# Edits to a nanobody designed against TusA

The target is the bacterial sulfurtransferase TusA.

Target sequence: MSEFKTIDARNTFCPGPLMELITYMKQAAVGDTLELLSTDNGTASDVPEWIDKVGHEMISSEKVGEVWHMKVRKLK

Starting nanobody (VHH), numbered sequentially rather than by an antibody scheme: QVQLVESGGGLVQPGGSLRLSCAASGRGFEDYFINWVRQPPGKGLEWVSGIIVKYGFGVYADSVEGRFTIIRDNDKKMVYLQMTSLKTEDTAVYYCAKDAYEYISGSYYADSEGQGTQVTVSS

Folding the sequences together gives this model.
């Protein structure tokens, strides 16, 4: 059963948002979708790079106002 | 659990280079996100850099990106912080830690057991 979870990291700076994503990703099941909310531009640069390096799916990365909405799917 | 001990600090001139070492002992080194944090004189902790050990993936604070490089050596269970183009603003006690979380806006919490290693950048 695939799950969807939103991680609100809008009140933290690097490395906080990336670390939360990593922590939730470790606990997620293959096929789960995670959404990371961050106001940190460094995180918006690091997340796609990390997702690509580990072999997960970057579903979307969109800035709405000052908030980055990054959706990823655990593939392995 | 992994235990971390930092070393390699010293006195350098502006523009100089220095490499800090973080020696890991115990089990599970590759399962950690290992961080360098620093405490400038009279200020709170500031996150500097971190590495996802399993993947060798380094991330950096804006203030040090392009000047500092975080490196792992899995065989020796070491994490290094290679510092170049040092500035007086880099003067601080540096700690390596398994966790570094922003506790309150601009303030960091770090789970460090070491005494830190002093870096002083001065002419």
């Amino acid at each position: 059963m695939s799950e969807f979870k939103t991680i609100d990291a809008r009140n933290t700076f690097c490395p906080g948002p990336l670390m939360e994503l990593i922590t939730y990703m470790k606990q997620a099941a293959v096929g789960d979708t995670l959404e990371l909310l961050s106001t940190d531009n460094g995180t918006a640069s690091d997340v796609p790079e990390w997702i690509d390096k580990v072999g997960h799916e970057m579903i979307s990365s969109e800035k709405v106002g000052e908030v980055w909405h990054m959706k990823v799917r655990k593939l392995k | 659990q992994v235990q971390l001990v930092e070393s390699g600090g010293g006195l350098v001139q502006p523009g100089g280079s220095l490499r800090l070492s973080c020696a890991a002992s115990g089990r599970g080194f590759e399962d950690y996100f290992i961080n360098w944090v620093r405490q400038p004189p009279g200020k709170g902790l500031e996150w500097v850099s971190g590495i996802i050990v399993k993947y060798g993936f380094g991330v950096y604070a804006d203030s040090v990106e392009g000047r500092f490089t975080i490196i792992r050596d899995n065989d020796k269970k070491m994490v290094y912080l290679q510092m170049t183009s040092l500035k007086t603003e880099d003067t601080a006690v540096y700690y390596c830690a398994k966790d570094a979380y922003e506790y309150i806006s601009g303030s960091y919490y770090a789970d460090s057991e070491g005494q830190g290693t002093q870096v002083t950048v001065s002419s």

All structures and changes in binding described here are predictions of a computational model, not experimental observations.

## Y101L

The edit Y101L, in the binder's CDR3, improves predicted binding over the starting design. The tyrosine has no stable contact with the target, whereas the leucine rests against P15 in a target loop. Nearby, binder Y103 gains a contact with target F13. A smaller, aliphatic side chain probably fits the nonpolar proline ring more easily, which may help the rest of CDR3 settle against this loop. Y101L is carried forward.

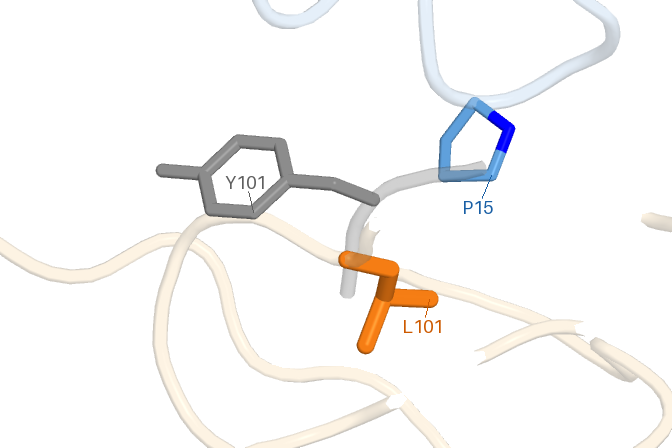
Y101L beside target P15, with the old side chain in gray, the new one in orange and the target in blue. Each close-up shows one of several predicted models, with close polar atoms joined by dashes; the text counts only contacts that most of the models share.

## Y55D

With Y55D in CDR2, the mutant is more likely to bind, by the model, than the best design so far. The tyrosine makes a backbone hydrogen bond with target K53 and lies against target V54. Aspartate keeps both interactions and adds a hydrogen bond to target W50. The added bond may account for part of the gain, and a negative charge plausibly suits the surroundings of target K53, although no salt bridge is modelled. Y55D is retained alongside Y101L.

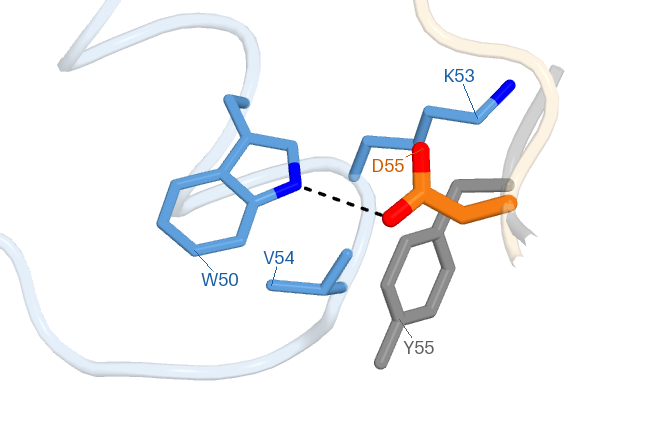
Y55D with target residues W50, K53 and V54.

## S107Q

The CDR3 edit S107Q leaves predicted binding essentially unchanged. Neither serine nor the longer glutamine engages the target in a consistent way, so exchanging one neutral polar side chain for another appears to matter little here. The edit is not kept.

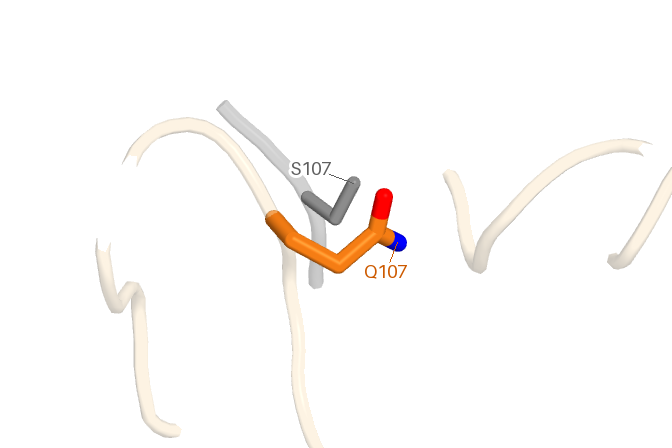
S107Q, with no target residue near enough to be drawn.

## F57K

F57K, in CDR2, is strongly disfavored by the calculation. The phenylalanine lies along a target helix, touching D46, E49, W50 and K53. With lysine in its place, the model cannot position the binder reliably. Lysine might seem a good partner for the acidic target residues D46 and E49, but the result suggests that this surface needs a broad ring to cover the tryptophan and the nonpolar parts of the charged side chains. The binder keeps F57.

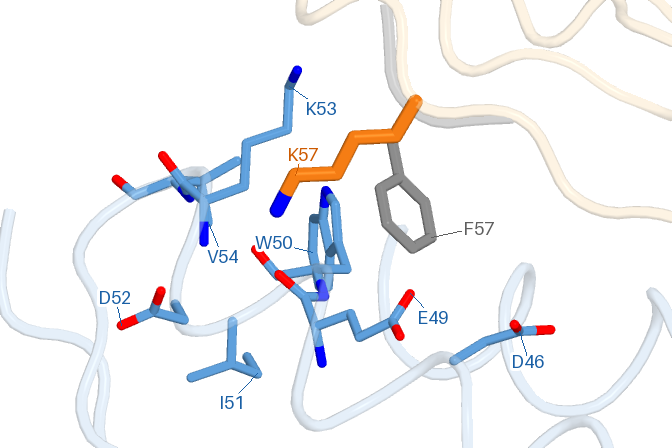
F57K laid onto the earlier design's pose, with target residues including D46, E49, W50 and K53.

## I52L

Predicted affinity is much lower when the binder carries I52L, near the start of CDR2. Leucine contacts target I22 and W50 just as isoleucine does, but binder F33 loses its contact with target I22. The two side chains have the same size and differ in where they branch. Moving the branch away from the backbone may disturb a close fit shared with F33, although the modest change in contacts does not fully explain so large a loss. The edit is discarded.

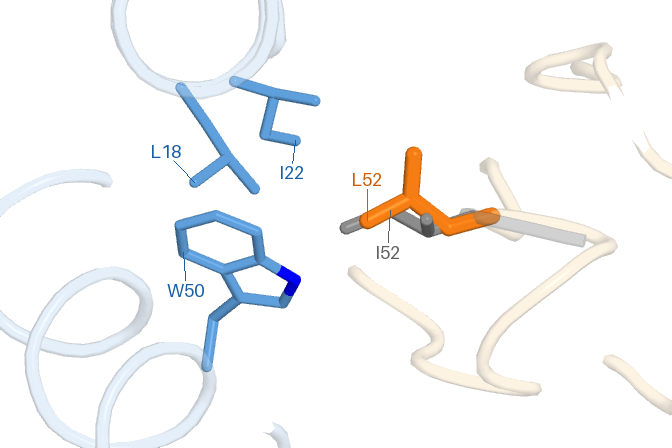
I52L with target residues L18, I22 and W50.

## I52P

The I52P mutant is far less likely to bind, by the model, than the best design so far. Where isoleucine sits against target I22 and W50, proline yields no dependable bound arrangement, so its contacts cannot be assigned. Proline has less reach, restricts the backbone and lacks an amide hydrogen, any of which could distort the start of CDR2. Isoleucine stays.

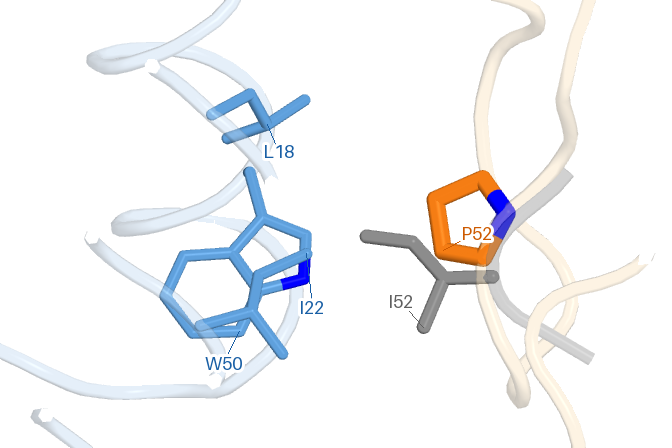
I52P beside target L18, I22 and W50.

## I52M

I52M greatly reduces predicted binding. Methionine still touches target I22 but gives up the isoleucine's contact with target W50. Binder D55 also loses its hydrogen bond to that tryptophan, while gaining a packing contact with target K53. Hydrophobic character alone seems insufficient at this position, as a flexible, unbranched chain probably fails to hold CDR2 against target W50. The edit is not adopted.

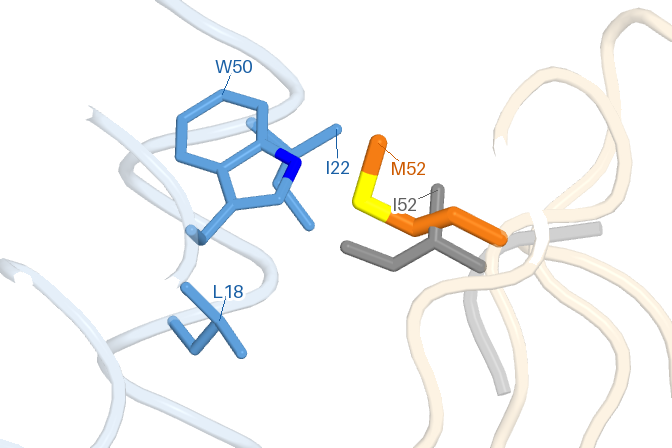
I52M with L18, I22 and W50 of the target.

## Y108D

The mutant carrying Y108D in CDR3 is inferior by the score. The tyrosine forms a hydrogen bond to the backbone of target C14, whereas aspartate makes no lasting contact. Binder Y103 also comes away from target F13, and a new contact between binder L101 and target M19 does not compensate. Aspartate is probably too short to reach the target backbone, leaving CDR3 less well anchored to the target loop. Y108 is retained.

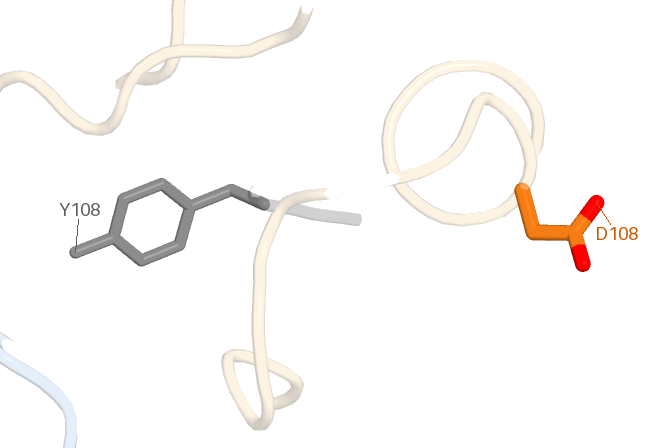
Y108D, with the old binder laid onto the new pose and no target residue close enough to be drawn.

## I52D

The CDR2 edit I52D lowers predicted affinity. Aspartate keeps the contact with target I22, loses the one with target W50 and forms a salt bridge with target K26. Elsewhere, binder F57 gains a contact with target L18. The salt bridge may explain why the penalty is milder than with leucine, proline or methionine, but it apparently cannot replace the fit of isoleucine between the target helices. The binder keeps I52.

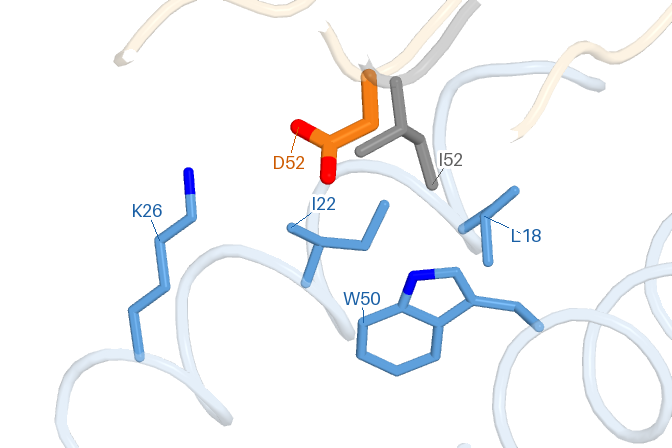
I52D with target residues L18, I22, K26 and W50.

## G56D

The calculation favors G56D, in CDR2, over the best design so far. Glycine only grazes target K53, while aspartate makes a backbone hydrogen bond with it. Binder V59 also gains a contact with target L18. Replacing a flexible glycine may steady the turn in a shape suited to this bond, and the extra negative charge may complement the nearby lysine. G56D is carried forward with Y55D and Y101L.

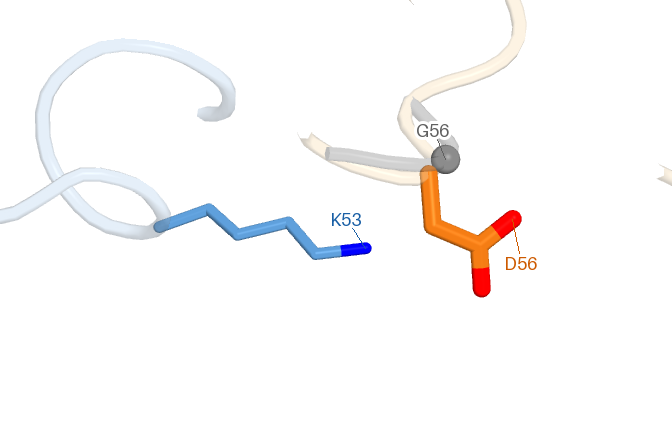
G56D beside target K53.

## S107Q in the G56D background

S107Q, now made in the design that includes G56D, is neither favored nor disfavored by the calculation. As before, neither side chain at this CDR3 position holds a contact with the target. Binder V59 loses its contact with target L18 at no evident cost, which suggests that this contact contributes little. The best design so far keeps S107.

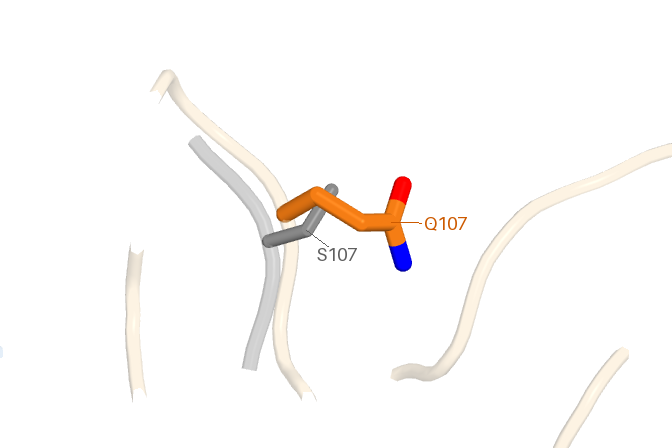
S107Q, with no target residue within drawing distance.

## G106R

With G106R in CDR3, predicted binding is sharply reduced. Neither glycine nor arginine has a stable contact with the target, but the binder changes position in the mutant. Binder Y103 loses its contact with target F13, and binder Y108 loses its hydrogen bond to the backbone of target C14. The effect thus appears indirect: glycine may allow a loop conformation that a bulky, charged residue cannot adopt. The edit is dropped.

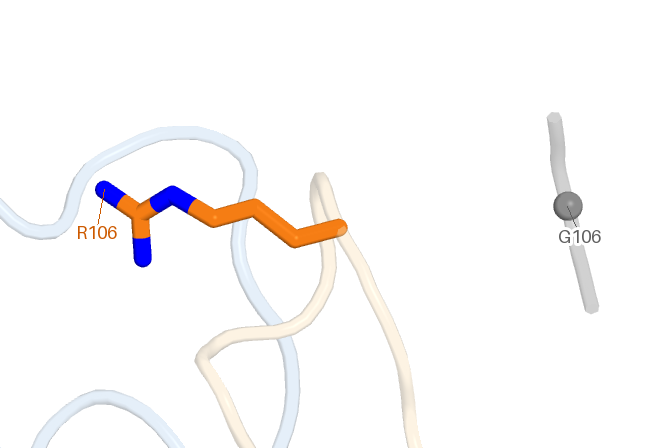
G106R, with the old binder laid onto the new pose and no target residue near enough to show.

## D55N

The CDR2 mutant D55N is far inferior by the score. In the best design so far, the aspartate is hydrogen-bonded to target W50, lies against target W50 and V54, and makes a backbone hydrogen bond with target K53. With asparagine, the model finds no trustworthy placement for the binder. Because asparagine is nearly the same shape but neutral, the result points to the carboxylate, through either its charge or its ability to accept hydrogen bonds. D55 stays.

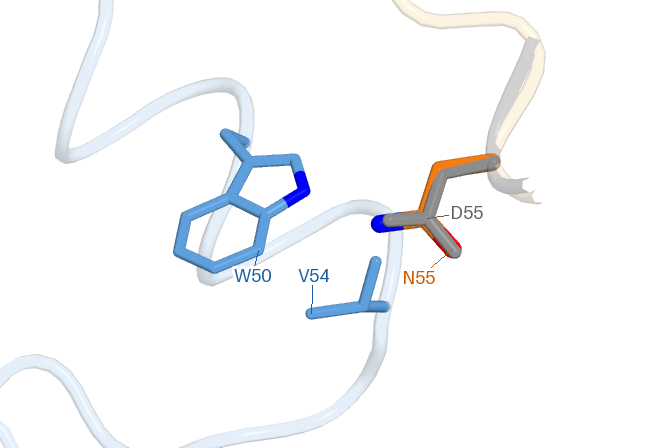
D55N laid onto the earlier design's pose, with target W50 and V54.

## D55Q

Predicted affinity is much lower with D55Q. Glutamine preserves the hydrogen bond to target W50, the backbone hydrogen bond with target K53 and the contact with target V54, but no longer packs against the tryptophan. Elsewhere, binder D31 loses a backbone hydrogen bond with target K26, binder I52 parts from target W50, and binder F57 parts from target D46. A hydrogen bond to W50 is therefore not enough in the model. The longer, neutral side chain may form it only by displacing its neighbors. The edit is not kept.

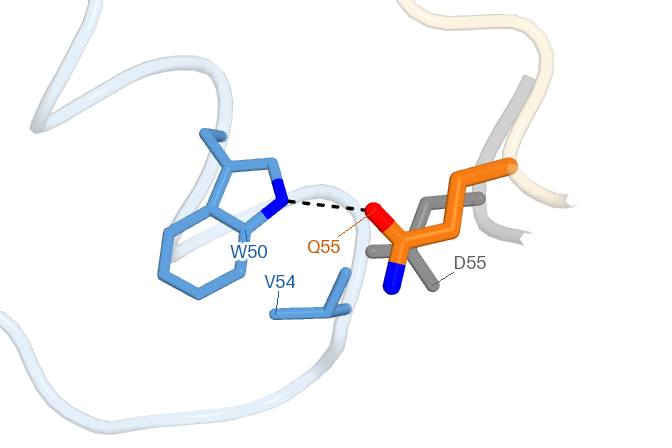
D55Q with target residues W50 and V54.

## S105P

Predicted binding is about the same after the CDR3 edit S105P. Neither serine nor proline contacts the target steadily. The binder nevertheless moves, losing the backbone hydrogen bond between its D31 and target K26, along with the contacts of its V59 with target L18 and its L101 with target P15. The contacts do not explain why these losses cost so little. The best design so far remains as it is.

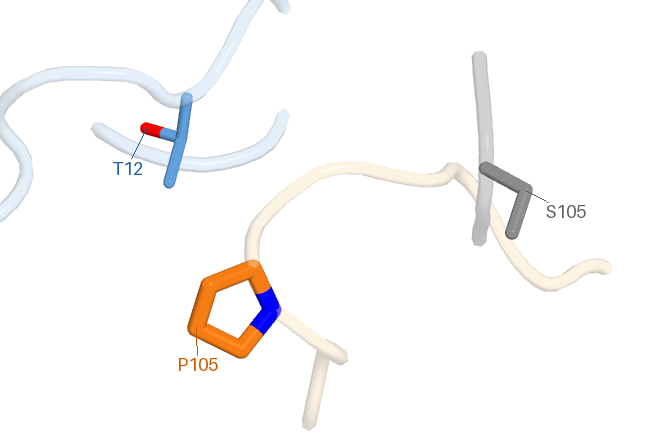
S105P near target T12, with the old binder laid onto the new pose.

## D55Y

D55Y, which restores the starting residue in CDR2, is heavily disfavored by the calculation. Tyrosine lies against target W50 and V54 and keeps the backbone hydrogen bond with target K53, but it lacks the aspartate's hydrogen bond to W50. Binder D31 also loses its bond with target K26, and binder V59 its contact with target L18. Together with the asparagine and glutamine mutants, this suggests that the position needs both a short side chain and a negative charge. D55 is retained.

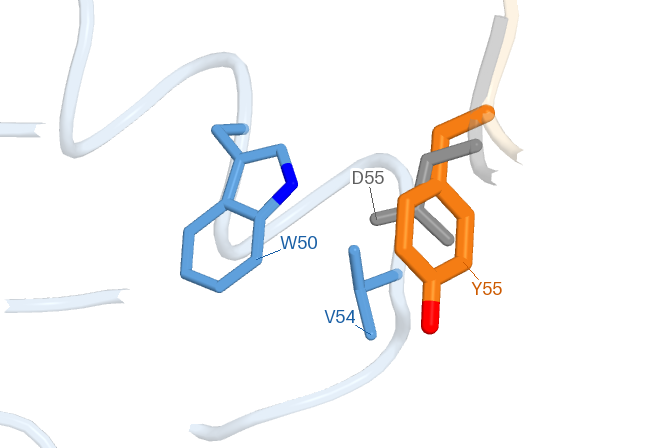
D55Y beside target W50 and V54.

## D31S

The CDR1 mutant D31S is about as likely to bind, by the model, as the best design so far. Aspartate makes a backbone hydrogen bond with target K26, whereas serine only brushes that residue. The bond thus seems dispensable, and its loss is unlikely to be the main reason for the D55Q and D55Y outcomes. The edit is not carried forward.

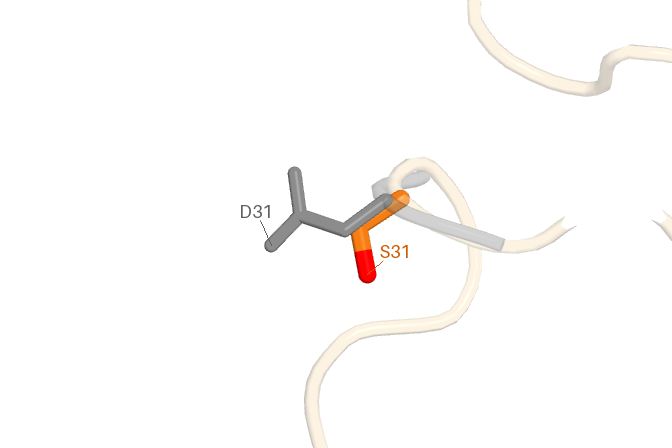
D31S, with no target residue close enough to be drawn.

## Y55D, G56D and Y101L together

The best design overall combines Y55D, G56D and Y101L. Its predicted binding is greatly improved over that of the starting nanobody, and the model has moderate confidence in its interface.

Final sequence: QVQLVESGGGLVQPGGSLRLSCAASGRGFEDYFINWVRQPPGKGLEWVSGIIVKDDFGVYADSVEGRFTIIRDNDKKMVYLQMTSLKTEDTAVYYCAKDALEYISGSYYADSEGQGTQVTVSS

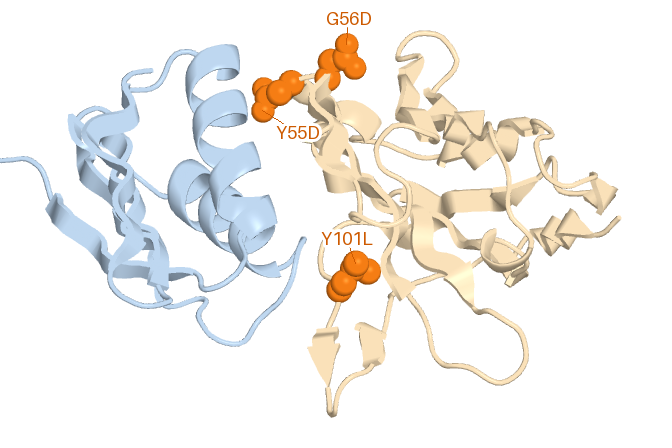
The whole final complex, with the target in pale blue, the binder in pale orange and the side chains changed by Y55D, G56D and Y101L as orange spheres.

The predictions favor a binder that covers the TusA helices with a closely fitted CDR2. At binder position 52 they favor isoleucine, whose branched shape meets target I22 and W50, and at position 57 an aromatic ring lying across target D46, E49 and W50. They favor aspartate at position 55, where it bonds to target W50 and K53, and at position 56, where it adds a backbone hydrogen bond with K53.

Against the target loop formed by F13, C14 and P15, the predictions favor a compact hydrophobic residue such as leucine at binder position 101 and a tyrosine at 108 that reaches the backbone of C14. Glycine at 106 appears to support this arrangement, including the contact of binder Y103 with F13. Binder F33 and W47 add aromatic packing on the same loop, although neither they nor Y103 are tested by an edit. The substitutions tried at binder positions 31, 105 and 107 make little computed difference.

The predictions argue against replacing binder F57 with lysine, trading the packing of I52 for a salt bridge, shortening Y108 to aspartate, or putting a bulky residue at 106. They also disfavor the seemingly conservative edits I52L and D55N, which suggests that the surface around target W50 calls for a close match in both shape and charge.